The target was a DNA primase/polymerase bifunctional N-terminal domain-containing protein from Oscillatoriophycideae.

Target sequence: MYSKRFSLDQKQTDSLKKYGFCVATVAGIKSIRFNNFIMLDWDTPHRGEVYQNLKQLCHENPEELWAIYDTFGGVHAFRLNCTELPTSAHSIALAYKLDADIRYVELCISRNLWSARIAPKPDRNGDFICFKGFVGSGIALPKTQWLLQIHHNLLIKYGLTTPSKNSPISSLIRQIQLVA

Starting minibinder sequence: MSEVEDADKALREFVEALKQFIALLEKKAPDDPIIKRLKEELAKVDPDDIDAVYEVGEPILALVQKYFQ

Predicted structure:
């Protein structure tokens, strides 16, 4: 294992304390790393199977709320109703239940930080990470909503998605305005 | 750096979203004194104080769920 790769410098440590995330670069590709905000990764052409597993989880567990992104390689999904570290038994069990990419989870466990890519991979033509919507009926926490919006703004900044009406915060506000 | 500036921007956007939620709550439940208290607390929040924004934001989002399902 690569113990020196998992060390944070002081700037990253301070950023985690203040904002709940820091920026890391691995092989020239920027990511945010964060505590207390679950992300799971699927590298599959069968996105419909991922959506159905998440829908079933949320049907069985009404407290769940997940934000879904379609990616070039598959799906990223963010759990909004709680904060947990990757080393928690519950987060590990959830990753296995949902058939998530276990290599991603193992890397997160070794760092004890979740990770979300924010810059395009250089070997991909037309790389993307695009917000699809929410699954579940649970309540988002302020921290998870705020971090999701930071991630979304960074996706726009680095060209993985375009500005649109279909952002996480704007979608939630629009839903409430329509009901009101 | 520039990512920190984007974090500060997102926090301010979230605070603005919370103000919009308060306005919707006031229309839905104009007599609920909790909404008035949360509006006053939100107006005093330092938008650069992440923990203060979280503390006021959590009950606001809970009320949105309560009143709008």
């Amino acid at each position: 294992m690569y113990s020196k790769r998992f060390s944070l410098d002081q700037k990253q440590t301070d950023s985690l304390k203040k904002y709940g995330f820091c920026v890391a670069t691995v092989a020239g590709i920027k990511s945010i790393r964060f505590n207390n905000f679950i992300m799971l990764d699927w590298d599959t052409p069968h996105r419909g199977e991922v959506y159905q597993n998440l829908k079933q989880l949320c049907h069985e567990n009404p407290e769940e709320l997940w934000a879904i992104y379609d990616t070039f390689g598959g799906v990223h999904a963010f759990r909004l109703n709680c904060t947990e570290l990757p080393t928690s038994a519950h987060s590990i069990a959830l990753a296995y239940k949902l058939d998530a990419d276990i290599r991603y989870v193992e890397l997160c466990i070794s760092r004890n930080l979740w990770s979300a890519r924010i810059a395009p991979k250089p070997d991909r033509n037309g790389d993307f990470i695009c917000f699809k919507g929410f699954v579940g009926s649970g309540i988002a926490l302020p921290k998870t909503q705020w971090l999701l919006q930071i991630h979304h703004n960074l996706l726009i900044k680095y060209g993985l998605t375009t500005p649109s009406k279909n952002s996480p915060i704007s979608s939630l506000i629009r839903q409430i305005q329509l009901v009101a | 750096m520039s990512e920190v500036e984007d974090a500060d921007k997102a926090l301010r956007e979230f605070v603005e979203a919370l103000k919009q939620f308060i306005a919707l709550l006031e229309k839905k439940a104009p007599d609920d004194p909790i909404i008035k208290r949360l509006k006053e607390e939100l107006a005093k929040v330092d938008p650069d104080d992440i923990d203060a924004v979280y503390e006021v934001g959590e009950p606001i989002l809970a009320l949105v769920q309560k009143y709008f399902q």

Every structure and outcome described here was predicted by computer, and none was tested in the laboratory.

The first candidate carried E58F in helix 3 and was inferior by the score to the starting design. Neither the glutamate nor the phenylalanine version could be placed reliably on the target, so contacts could not explain the drop. The starting design remained the template, the best design so far and the basis for the next substitution.

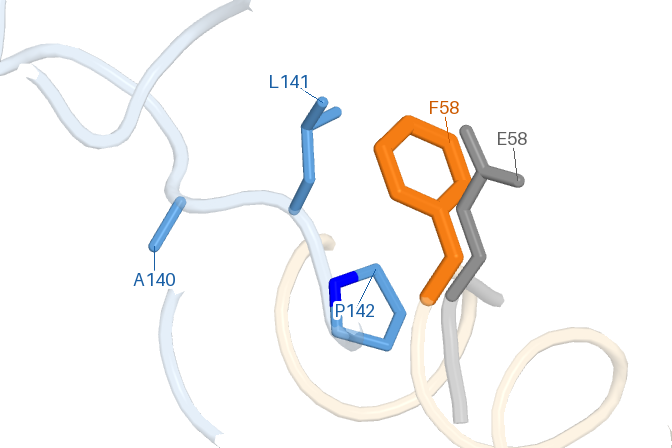
E58F is shown near target Ala140, Leu141 and Pro142, with the old side chain gray, the new one orange and target residues blue. Each close-up shows one of several predicted models, with close polar atoms joined by dashes; the text follows the consensus of the predictions, so the two can differ.

F21V, in helix 1, left the score about level. The valine rested against target Ile176, but the template had no dependable pose to compare it with, and the binder kept Phe21.

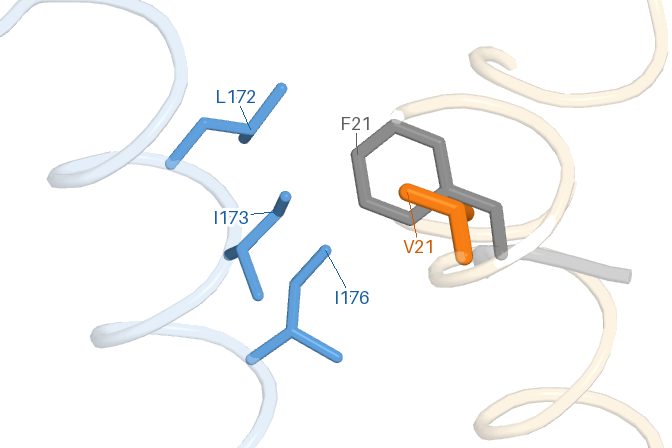
F21V is shown with target Leu172, Ile173 and Ile176.

With D8F, also in helix 1, the candidate was far superior by the score. Where the aspartate version had no settled placement, the new phenylalanine packed against Gln12 and Leu16 on a target helix. A carboxylate is costly to bury beside a leucine, whereas an aromatic ring can cover it, which probably helped anchor the binder. This candidate became the template.

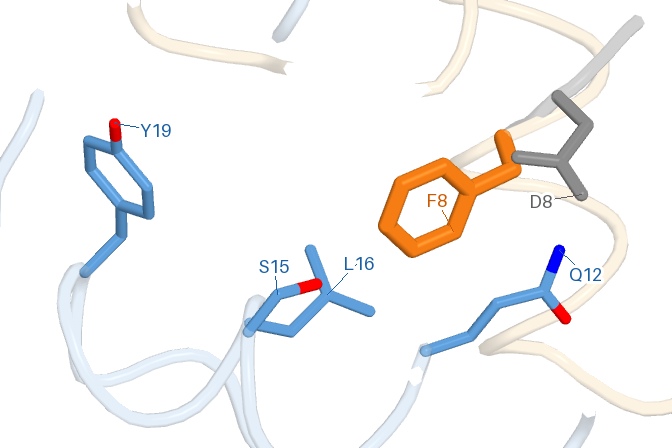
D8F is shown with target Gln12, Ser15, Leu16 and Tyr19.

Y54L, in helix 3, proved superior by a wide margin and was carried forward. The leucine touched the same target residues as the tyrosine had: Tyr19, Pro142, Lys143 and Trp146. Nearby, binder Ile50 gained a contact with target Leu16. The smaller, wholly nonpolar side chain may have fitted better among these target rings, letting the helix settle.

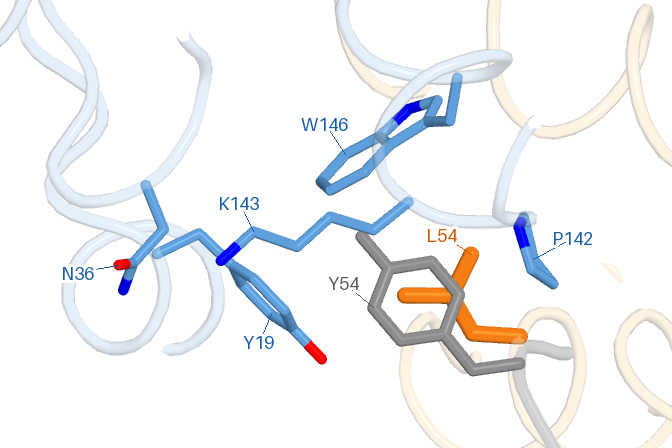
Y54L is shown with target Tyr19, Pro142, Lys143 and Trp146.

The helix 1 substitution A10L was far inferior by the score and was discarded. Alanine had packed against target Gln149 and Ile150, and leucine reached Asn153 as well. However, binder Glu13 lost its hydrogen bond to that asparagine, and binder Asp6 no longer packed against target Leu154. The extra bulk seemed to disturb the helical turns on either side.

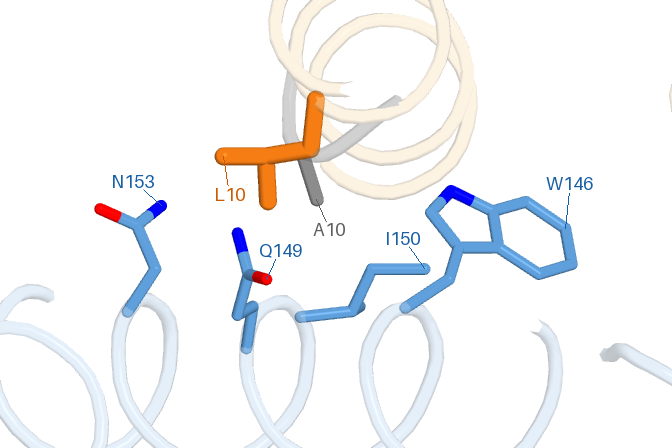
A10L is shown with target Gln149, Ile150 and Asn153.

G57F, in helix 3, also gave a far inferior candidate. Glycine had only grazed target Pro142, while phenylalanine lay against both Pro142 and Gln145. Binder Phe14 and Leu61 lost their contacts with the proline, and Phe14 instead met target Trp146 and Gln149. The ring apparently displaced neighbors that were already well placed, and the template kept Gly57.

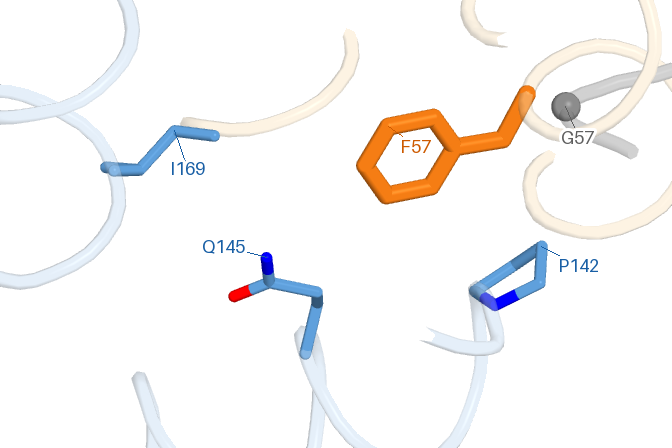
G57F is shown with target Pro142, Gln145 and Ile169.

The candidate with D6I, in helix 1, was superior by the score and became the template. Aspartate had touched target Leu154 and formed a salt bridge with Lys157. Isoleucine gave up that charge pair but packed against target Asn153, Leu154 and Lys157. Exposed salt bridges often contribute little because water competes for both partners, so covering the leucine and the lysine's hydrocarbon stem was plausibly worth more.

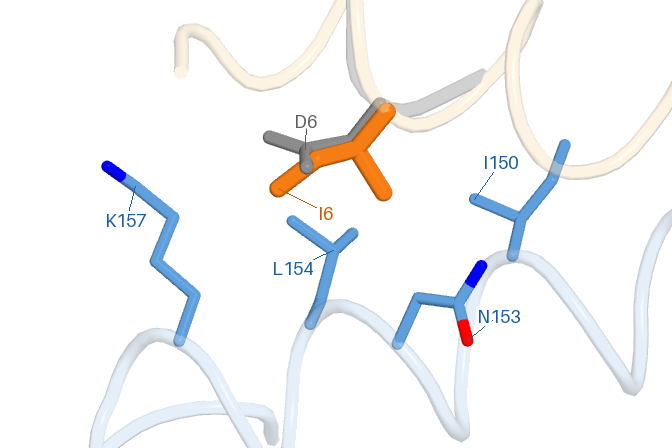
D6I is shown with target Asn153, Leu154 and Lys157.

V4A, near the start of helix 1, made no appreciable difference to the score. Valine had packed against target Gln12 and Leu16, whereas alanine only brushed target Leu8, Leu16 and Phe21. New contacts from binder Ala7, Phe8 and Glu58 to target Phe21, Leu8 and Pro142, respectively, may have offset the loss. Val4 stayed in the template.

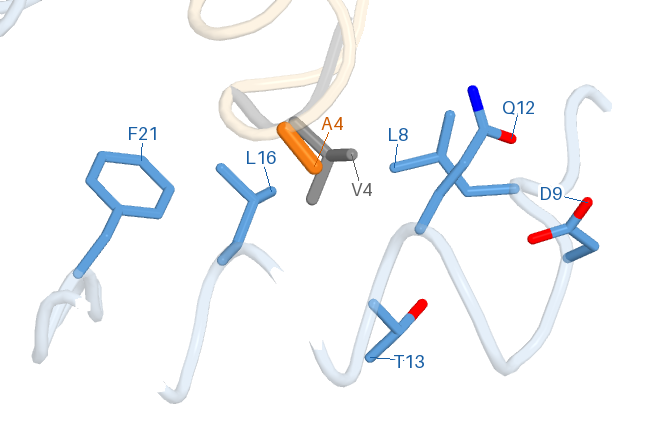
V4A is shown with target Leu8, Gln12, Leu16 and Phe21.

In helix 3, V64Y came out on a par with the template and was not adopted. Valine had contacted target Ile176, but tyrosine found no lasting partner, and binder Val4 lost touch with target Gln12. Neither contact appeared to be essential.

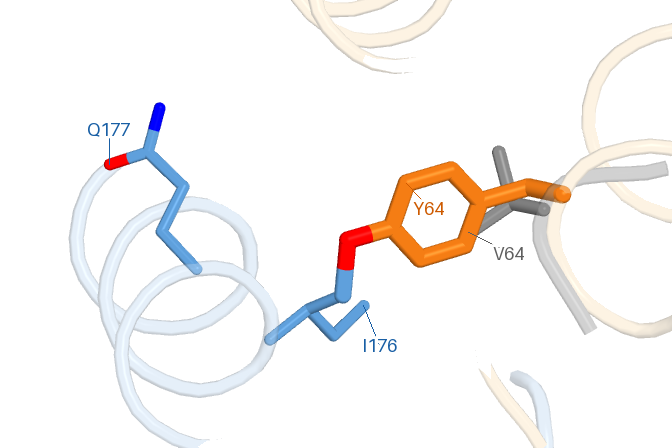
V64Y is shown with target Ile176 and Gln177.

M1Q, at the binder's amino terminus, was neutral by the score, so methionine remained. Both residues formed a hydrogen bond to target Lys157 through the backbone, which probably explained why the side chain mattered little. The contact between binder Val4 and target Gln12 again disappeared without evident cost.

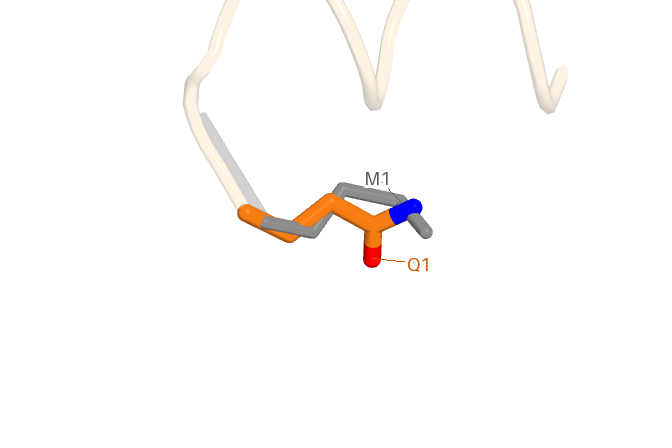
M1Q is shown with no target residue close enough to be drawn.

The score was essentially unchanged by E5Q, in helix 1. Glutamate had formed a salt bridge with target Arg5 while sitting near the like charge of target Asp9, and glutamine made only glancing contact with either. Removing an attraction and a repulsion together may have canceled out. The template retained Glu5.

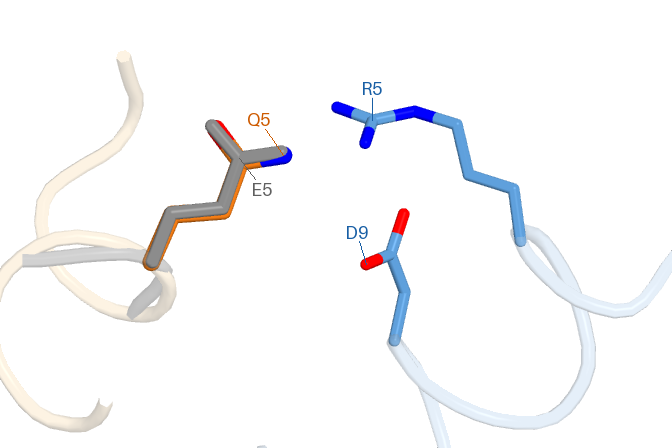
E5Q is shown with target Arg5 and Asp9.

Q69Y, at the binder's carboxyl terminus, roughly tied with the template and was set aside. Glutamine had scarcely reached target Ser137, while tyrosine lay against both Ser137 and Ile176. Chain ends tend to be mobile, which might explain why the added packing brought no benefit.

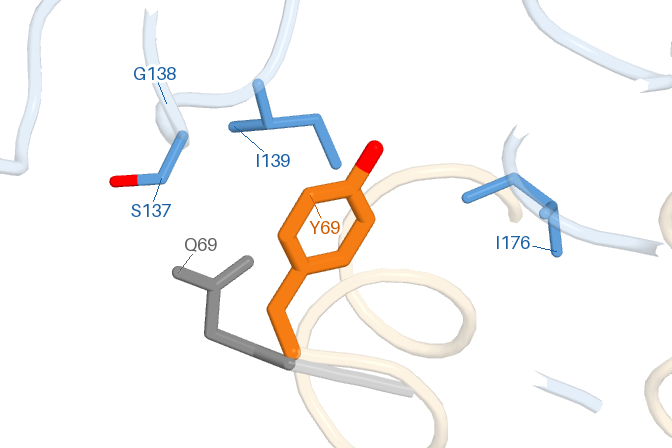
Q69Y is shown with target Ser137, Gly138, Ile139 and Ile176.

F21Y, in helix 1, was superior by the score and entered the template. Tyrosine preserved the phenylalanine's packing against target Ile173 and Ile176, and added both packing and a hydrogen bond with target Gln145. Elsewhere, binder Glu13 gained contact with target Gln149, and binder Val64 parted from target Ile176. Valine at position 21 had made no difference in the starting design, so the gain here probably reflected a hydroxyl held within reach of a polar partner, more than ring size alone.

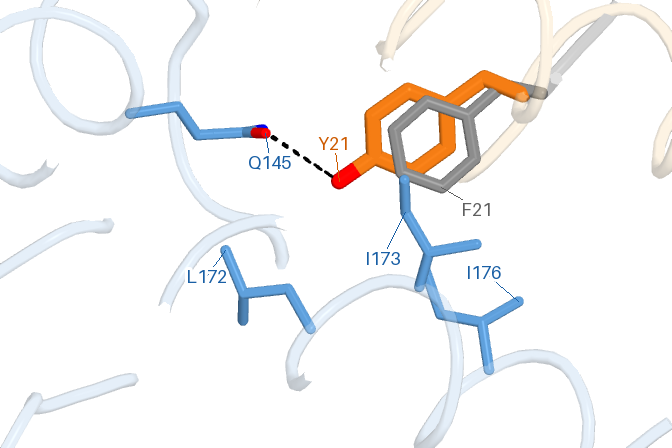
F21Y is shown with target Gln145, Ile173 and Ile176.

F8R, in helix 1, produced a candidate inferior by the score, and the binder kept Phe8. Arginine maintained the contact with target Gln12 but lost the one with Leu16. Both charged residues seen at this position, aspartate and arginine, thus fared worse than phenylalanine, consistent with a need for nonpolar cover over that leucine.

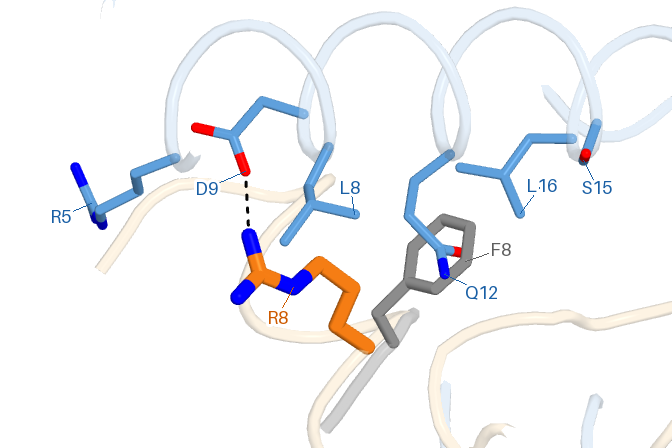
F8R is shown with target Arg5, Asp9, Gln12 and Leu16.

D48Y, in the loop before helix 3, was comparable to the template by the score and was not retained. Aspartate had skimmed target Gln12, and tyrosine packed against it more fully. Covering more of this polar side chain seemed to offer little.

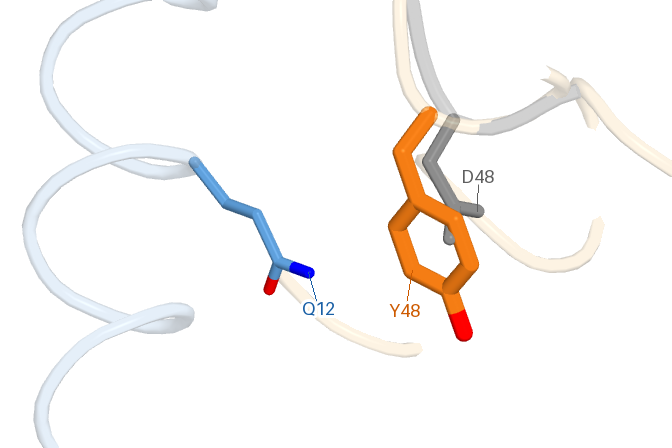
D48Y is shown with target Gln12.

The best design overall combined D8F, Y54L, D6I and F21Y. It was far superior to the starting design by the score, and its interface was predicted with confidence.

Final sequence: MSEVEIAFKALREFVEALKQYIALLEKKAPDDPIIKRLKEELAKVDPDDIDAVLEVGEPILALVQKYFQ

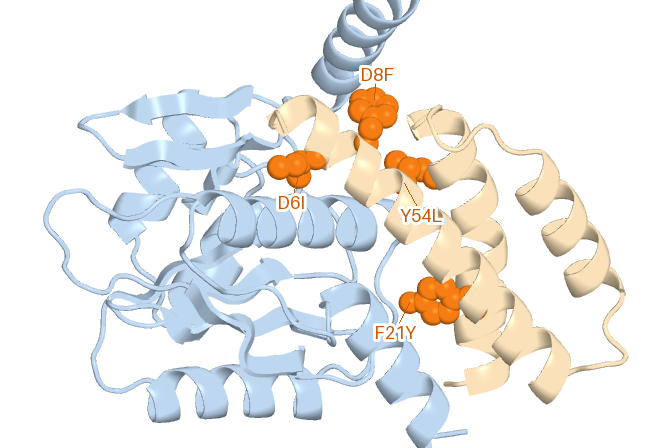
The final complex is shown with the target pale blue, the binder pale orange and the side chains that differ from the start as orange spheres.

Taken together, the predictions favored nonpolar side chains of suitable size on binder helices 1 and 3. The largest gains came from phenylalanine at position 8, over target Leu16, and leucine at position 54, among target Tyr19, Pro142 and Trp146. Position 6 did better with isoleucine against target Leu154 and Lys157 than with a salt bridge. Position 21 favored tyrosine, which could cover target Ile173 and Ile176 while hydrogen bonding to Gln145. Around these, binder Ala7, Phe14, Ile50 and Leu61 supplied further packing, and binder Glu3 and Asp51 formed salt bridges with target Lys30 and Lys18, respectively, although none of those positions was varied.

The predictions disfavored charge at binder position 8 and, most strongly, bulky replacements for Ala10 and Gly57, where new contacts came at the expense of neighboring ones. Phenylalanine at position 58 was also unfavorable, though it was tried only in a design without a reliable pose. Tyrosines at positions 48, 64 and 69 brought no predicted gain. In these models, the target favored close-fitting cover of its hydrophobic patches, with small residues left where the binder's helices appeared to have little room.